User: How can a small helical binder grip a site that mixes exposed hydrophobic side chains, charged groups and open loop backbone? My target is a CENP-V/GFA domain-containing protein from Pleosporales.

Target sequence: MIGSCFCGKVAFSFNEATINNTVLCHCTNCKRITGSLFSTNISVSSSDFEVQGTPKTFSFDSGQGPVFEIFFCGECSCVLWKTTNAPALAKFTILQAGCLKDGCDEFLPDGEIFVGERCAWLKPLEGAQQSLGPFLRAEKAVQDA

Starting minibinder: MRRRRKMSAVEKIFAKFIAAYEEKHGVELDDEEVDELNDLANEQVWSKGDTDAEEFVAYAESQ

Folding the sequences together gives this model.
């Protein structure tokens, strides 16, 4: 899988098999970072994530949560991915799906997070799990003899 | 077309939390109880950054 910023100066590649999940995030931070009413986040293993070019970075914390580092193109301003020190997410790179060259139709979101902040005229995705929190819920393990 | 959905890394952590609670208390939780534990697991992992199943069970017992 490959993606890039608008001008092409920053590009990346990753193995589709390392996708951890795909979610729509409605939190205020994601809206402000992307300039959109939600972000589409694809988490992939950082160990199989390759970068061409040199993005700029911006770091922030919410004051009460993990620290995030935002990677964007300094030439065209496109936000491409983020990383975080949150222990459960530290091994992943969180991509903006709009940067992918192809295949947006092949990635159905697993769910939506921070849904209490969804803009009121947006409807929930059909069949997608809805979470008020930062993570999708686990289902019980299937009992297997 | 989407293939059969696999659990994410965080969902696997939550599944371990739920299983640890069930094991300690000798119970099989219903869907509503599992949803309640998932809400607590979200808070534990996000707000506290804590992925330890024993810490989670203690937290759930205090609620």
């Amino acid at each position: 899988m490959i993606g890039s910023c608008f001008c092409g100066k920053v590009a990346f590649s990753f193995n589709e098999a390392t996708i951890n999940n795909t979610v729509l995030c409605h939190c205020t931070n994601c809206k402000r970072i992307t300039g959109s009413l939600f972000s589409t986040n694809i988490s992939v293993s950082s160990s199989d994530f390759e970068v061409q070019g040199t993005p700029k970075t911006f770091s922030f914390d919410s004051g009460q949560g993990p620290v995030f580092e935002i990677f964007f193109c300094g030439e065209c301003s496109c936000v491409l991915w983020k990383t975080t020190n949150a222990p459960a997410l530290a091994k992943f790179t969180i991509l903006q799906a709009g940067c992918l060259k192809d295949g947006c139709d092949e990635f159905l979101p697993d769910g939506e997070i921070f849904v209490g902040e969804r803009c009121a005229w947006l409807k929930p995705l059909e069949g997608a799990q809805q979470s008020l929190g930062p993570f999708l819920r686990a289902e019980k393990a299937v009992q297997d003899a | 077309m989407r293939r059969r959905r696999k659990m994410s890394a965080v969902e696997k952590i939550f599944a371990k939390f739920i299983a640890a609670y069930e094991e300690k208390h000798g119970v099989e939780l219903d869907d509503e109880e599992v949803d309640e534990l998932n809400d607590l697991a979200n808070e534990q992992v996000w707000s506290k950054g804590d992925t330890d199943a024993e810490e989670f069970v203690a937290y759930a017992e205090s609620q």

Expert: It has to cover greasy surface while giving partners to the polar groups it takes out of water. All structures and outcomes here are computed, not measured. Each round is compared with the parent, the best design so far. Residues belong to the binder unless marked as the target's.

User: Glu11, in helix 1, rests against target Leu136. Is it correct that E11L outperforms the parent?

Expert: No, predicted performance is on par, so the parent stays. Leu11 touches target Leu136 and Arg137, and Asp35 gains a backbone hydrogen bond with the latter, but Glu22 and Glu28 lose their salt bridges to target Lys140. These changes may cancel.

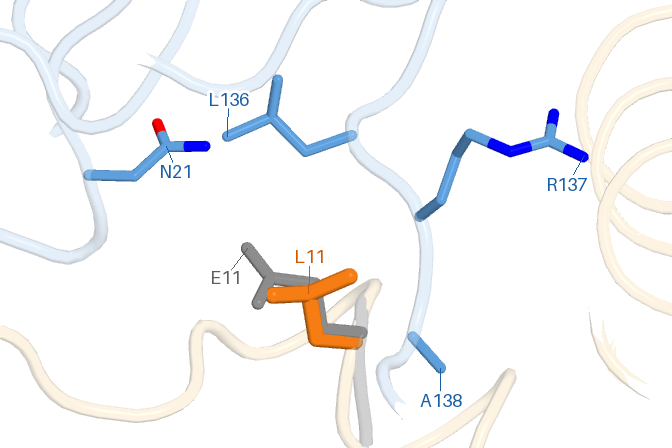
E11L beside target Leu136 and Arg137, with the old side chain gray, the new one orange and target residues blue. Only one of the repeated predictions is pictured each time, with dashes for its possible hydrogen bonds; the description keeps to bonds found in a majority of the models.

User: Asn38, in helix 2, touches target Arg137 and Ala138 and hydrogen-bonds to the latter's backbone. True or false: N38R would favor binding.

Expert: False; predicted binding is far worse, with no reliable pose. A long cation probably fits poorly beside the target's arginine and cannot reproduce that short hydrogen bond.

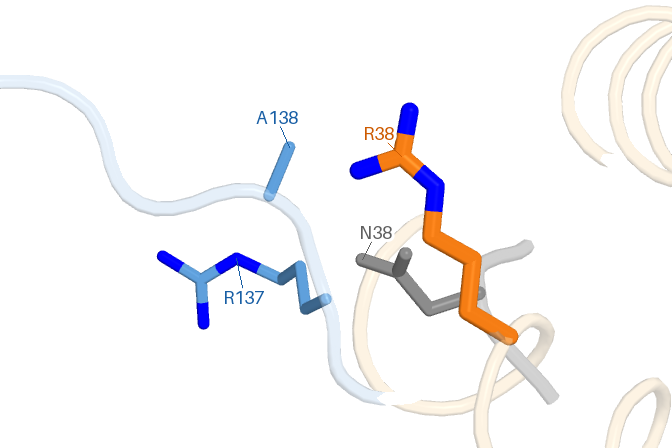
N38R with target Arg137 and Ala138.

User: Phe14, in helix 1, leans on target Phe135. What is the expected outcome of F14W?

Expert: Probably greatly diminished binding. The model cannot place the binder with confidence, suggesting that the larger ring does not fit.

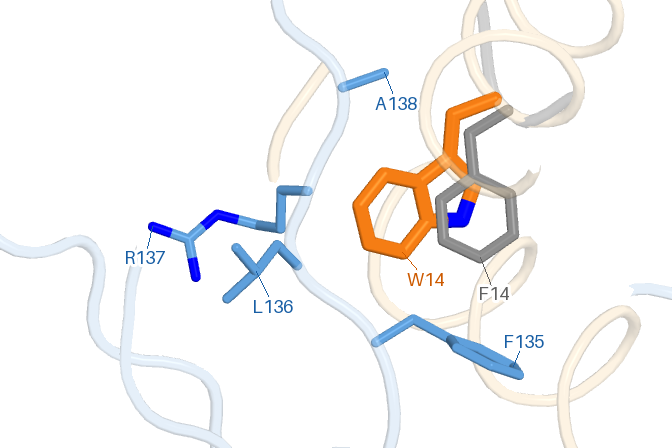
F14W, overlaid on the parent's pose, near target Phe135.

User: I'm worried that N38A, removing the amide that bonds to target Ala138, might wreck binding. Should I be?

Expert: Yes, binding is predicted to worsen sharply, and the pose is uncertain. Since small and large replacements both fail, the amide's hydrogen bond likely matters.

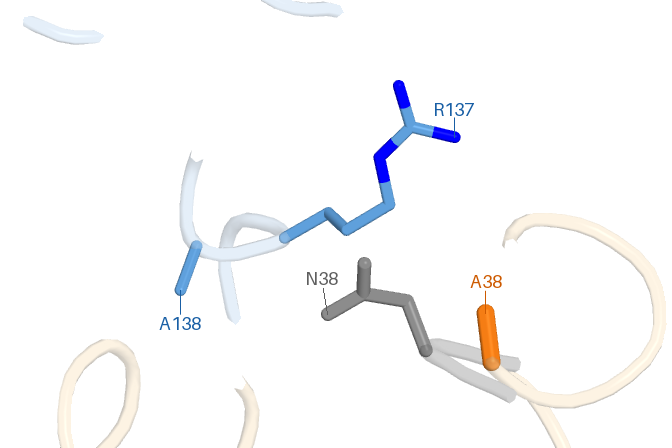
N38A with target Arg137 and Ala138.

User: Asn42, in helix 2, contacts target Pro134 and Phe135, hydrogen-bonding to the latter's backbone. Does N42L outperform the parent?

Expert: No, it is predicted to underperform, without a dependable pose. Leucine is similar in size but presumably leaves that backbone unpartnered.

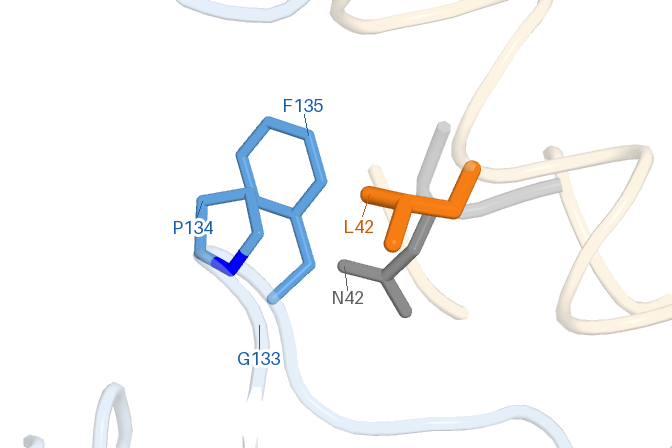
N42L with target Gly133, Pro134 and Phe135.

User: Ala9 touches target Phe92 and makes a backbone hydrogen bond with target Asn20. Asn42 bonds to target Phe135, while Lys16 and Gln44 have no steady contacts. True or false: A9V+K16A+N42H+Q44F would favor binding.

Expert: False; it is predicted to disfavor binding. Val9 keeps alanine's contacts, His42 keeps the hydrogen bond and adds target Gly133, and Asp35 gains a backbone bond with target Arg137. These contacts don't explain the decline.

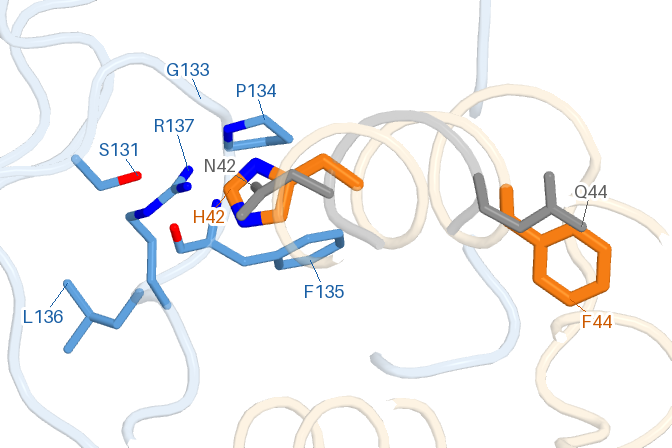
N42H+Q44F near target Gly133, Pro134 and Phe135.

User: What is the expected outcome of N42Q alone, at that position beside target Pro134 and Phe135?

Expert: Probably improved binding, and this becomes the parent. Gln42 keeps the hydrogen bond and reaches target Gly133. Histidine did that too, so the advantage may lie in a flexible amide settling at a better angle.

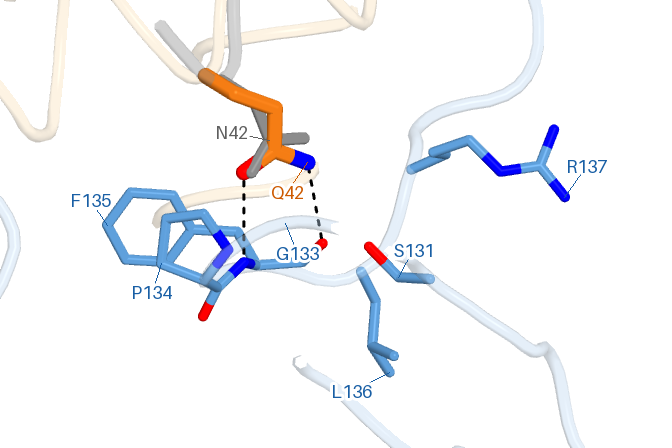
N42Q with target Gly133, Pro134 and Phe135.

User: Met1 grazes target Leu108 and Ser47 grazes target Gln64. Ala9 meets target Asn20 and Phe92, and Glu28 pairs with target Lys140. Should I worry about M1Q+A9V+E28D+S47V?

Expert: No, it should enhance binding in the prediction, and all four carry forward. Gln1 has no steady contact, and the others keep their partners. Valine may cover target Phe92 better, but no replacement is isolated.

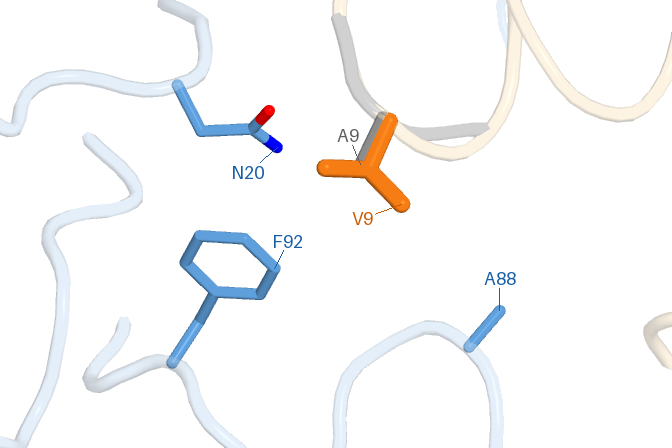
A9V with target Asn20, Ala88 and Phe92.

User: Lys16, Gln44, Asp50 and Tyr59 make no lasting target contact. Does K16A+Q44F+D50N+Y59W outperform the parent?

Expert: Yes, it is predicted to, and becomes the new parent. The new residues also stay off the target, so contacts offer no explanation; an effect on the binder's own fold is possible. Because A9V, K16A and Q44F all appear in improved designs, His42 is the likeliest cause of the earlier decline.

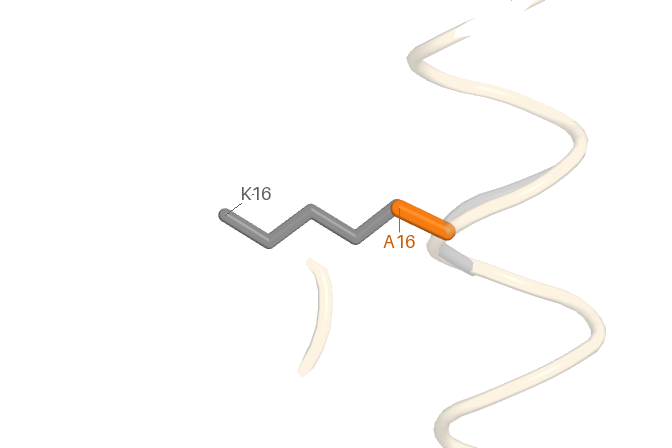
K16A, with no target residue close enough to draw.

User: Arg3 brushes target Glu139, Phe14 meets target Phe135, and Leu29's backbone bonds to target Lys140. Trp46 lies against target Pro66, Phe68, Pro134 and Phe135. True or false: R3K+F14G+L29M+W46R would favor binding.

Expert: False; modelled binding falls steeply and no pose is trustworthy. Removing both aromatic rings plausibly dismantles the hydrophobic center, though blame cannot be apportioned.

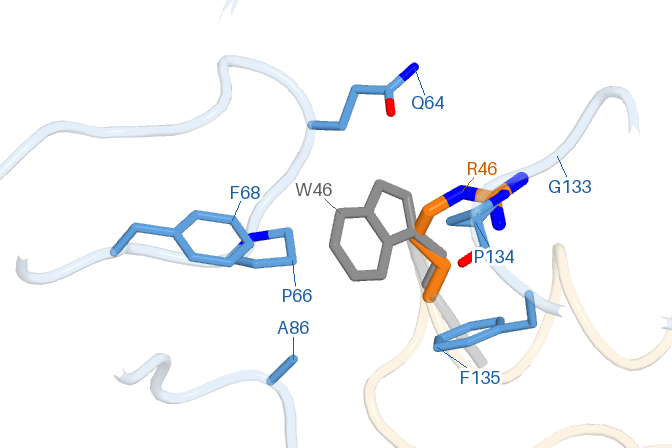
W46R, overlaid on the parent's pose, near target Pro66, Phe68 and Phe135.

User: Lys6, in the opening loop, now only skims target Ile19. What is expected of K6N?

Expert: Probably unchanged binding, so it isn't kept. Asn6 loses that faint contact, which apparently contributes little.

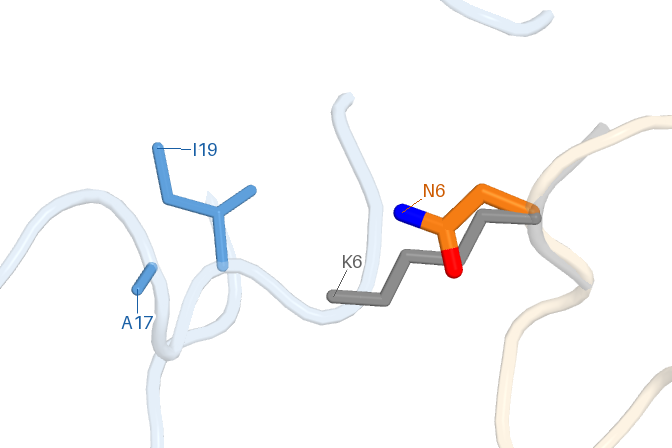
K6N near target Ala17 and Ile19.

User: Val9 touches target Phe92, Glu11 touches target Leu136, and Gln42 and Trp46 both meet target Pro134 and Phe135. Might V9I+E11Y+Q42W+W46S wreck binding?

Expert: Yes, binding is predicted to worsen greatly, with no convincing placement. Likely contributors are the lost amide at 42 and a serine too small to cover tryptophan's patch.

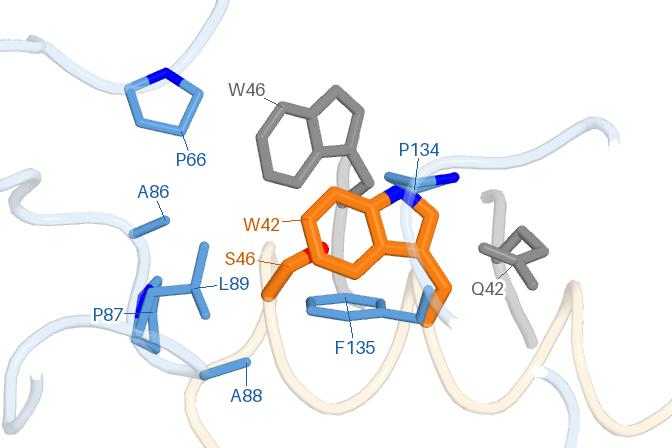
Q42W+W46S near target Pro66, Pro134 and Phe135.

User: Arg4 pairs with target Asp110, Phe14 meets target Phe135, Val47 grazes target Gln64, and Thr51 touches target Ala88. Does R4G+F14H+V47P+T51V outperform the parent?

Expert: No, it is predicted to underperform badly, and its pose is unresolved. Glycine cannot form the salt bridge, histidine is more polar than phenylalanine, and proline may distort helix 2. Any could contribute.

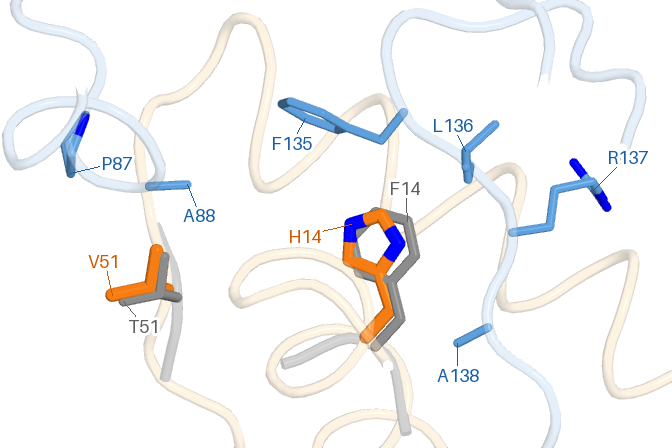
F14H+T51V near target Ala88 and Phe135.

User: Glu11 touches target Leu136, Phe14 and Val45 flank target Phe135, and Glu22 pairs with target Lys140. True or false: E11D+F14E+E22R+V45S would favor binding.

Expert: False; the prediction is much worse, with no settled pose. Polar groups around the target's ring and a positive charge facing its lysine are both plausible causes.

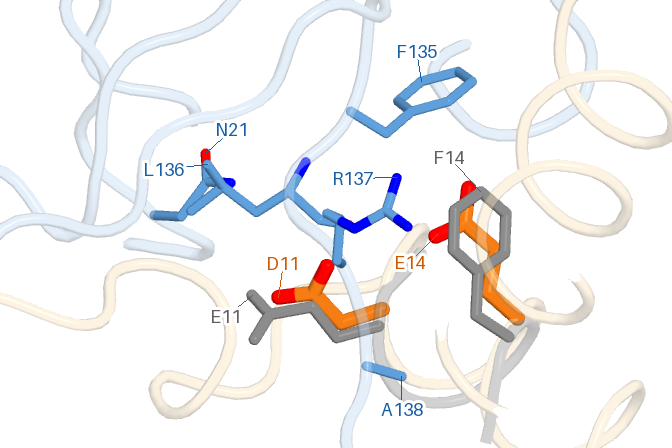
E11D+F14E, overlaid on the parent's pose, near target Phe135 and Leu136.

User: Ser8, just before helix 1, nestles against target Asn20 and Asn21. What is the expected outcome of S8L?

Expert: Probably much weaker binding. Leu8 only grazes target Asn20 and loses target Asn21. This polar spot seems to need a small residue, and serine may also cap the helix.

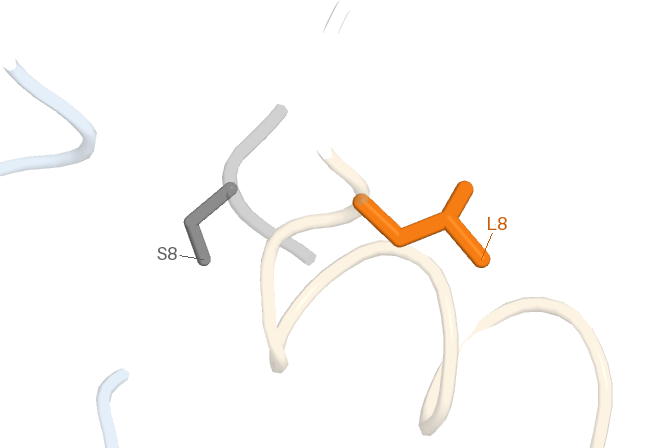
S8L, with the parent laid onto the variant's pose and no target residue close enough to draw.

User: Arg3 brushes target Glu139, Ala15 brushes target Ala138 and Glu139, Val10 meets target Phe135, and Asp39 pairs with target Arg137. Should I worry about R3Q+V10Y+A15L+D39A?

Expert: Yes, predicted binding drops sharply. Tyr10 adds target Leu136, Leu15 presses on target Ala138, and Trp46 gains target Ala86. However, Gln3 and Ala39 have no steady contacts, Glu11 leaves target Leu136, and Asp35 loses its backbone bond with target Arg137. The extra packing may not repay the looser hold on that arginine.

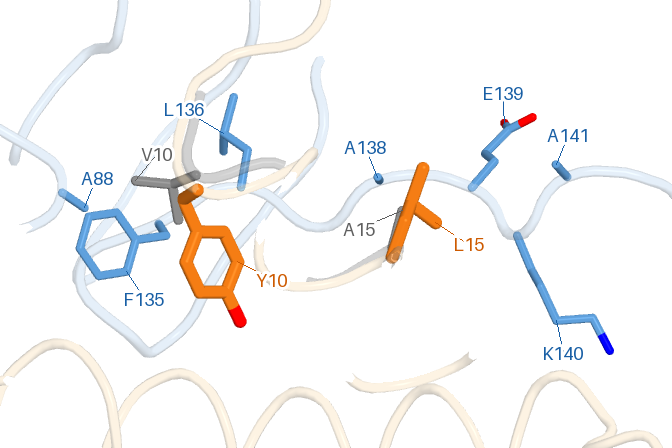
V10Y+A15L near target Phe135, Leu136 and Ala138.

User: Gln1 has no steady contact, Val9 meets target Asn20 and Phe92, Val47 grazes target Gln64, and Thr51 touches target Ala88. Does Q1M+V9E+V47S+T51L outperform the parent?

Expert: No, predicted performance is on par, and the parent stays. Glu9 keeps valine's contacts and adds a salt bridge to target Lys91. Leu51 adds target Pro87, Met1 skims target Leu108, and Ser47 loses contact. The cost of pulling those charges from water may offset the gains.

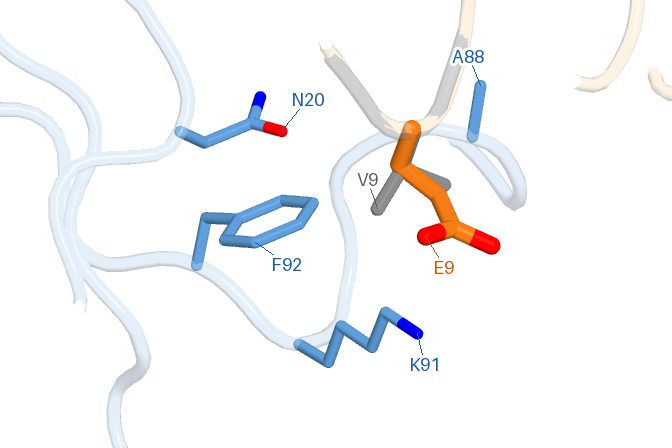
V9E with target Asn20, Lys91 and Phe92.

User: Val10 and Phe14 touch target Phe135, Asp28 pairs with target Lys140, and Asp35 holds target Arg137. True or false: V10M+F14Y+D28Y+D35S would favor binding.

Expert: False; it is predicted to disfavor binding strongly, leaving the pose in doubt. It removes acidic partners while adding bulk around the target's ring, and those effects can't be separated.

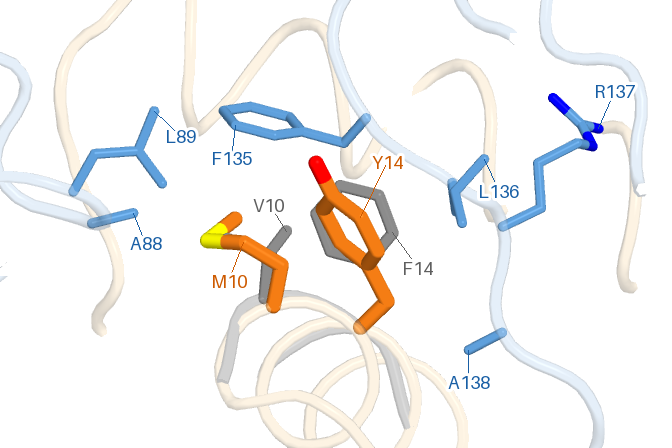
V10M+F14Y, overlaid on the parent's pose, near target Phe135 and Arg137.

User: Which design comes out best, and what does this target want?

Expert: The best carries M1Q+A9V+K16A+E28D+N42Q+Q44F+S47V+D50N+Y59W. Its predicted binding is far better than the start's, with a confidently modelled interface.

Final sequence: QRRRRKMSVVEKIFAAFIAAYEEKHGVDLDDEEVDELNDLAQEFVWVKGNTDAEEFVAWAESQ

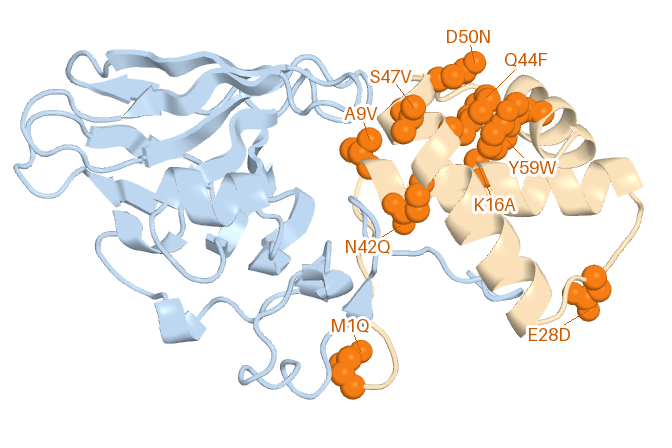
The final complex, with the target pale blue, the binder pale orange and side chains that differ from the start as orange spheres.

The predictions favor surrounding target Phe135 with nonpolar Val10, Phe14, Val45 and Trp46, the last also covering target Pro66, Phe68 and Pro134. They favor amides that bond to the target's loop backbone, asparagine at 38 and glutamine at 42, and a small serine at 8. Around these, the best design sets Asp35 and Asp39 against target Arg137, Glu22 and Asp28 against target Lys140, and Arg4 against target Asp110, though none was replaced alone. Positions 6, 9 and 11 appear more tolerant.

The predictions argue against bulk at 8, losing either amide, or replacing Phe14, where every variant fared far worse, although only tryptophan was tried alone. Changes to Trp46 or to the acids holding target Arg137 also look risky, on evidence from combined replacements.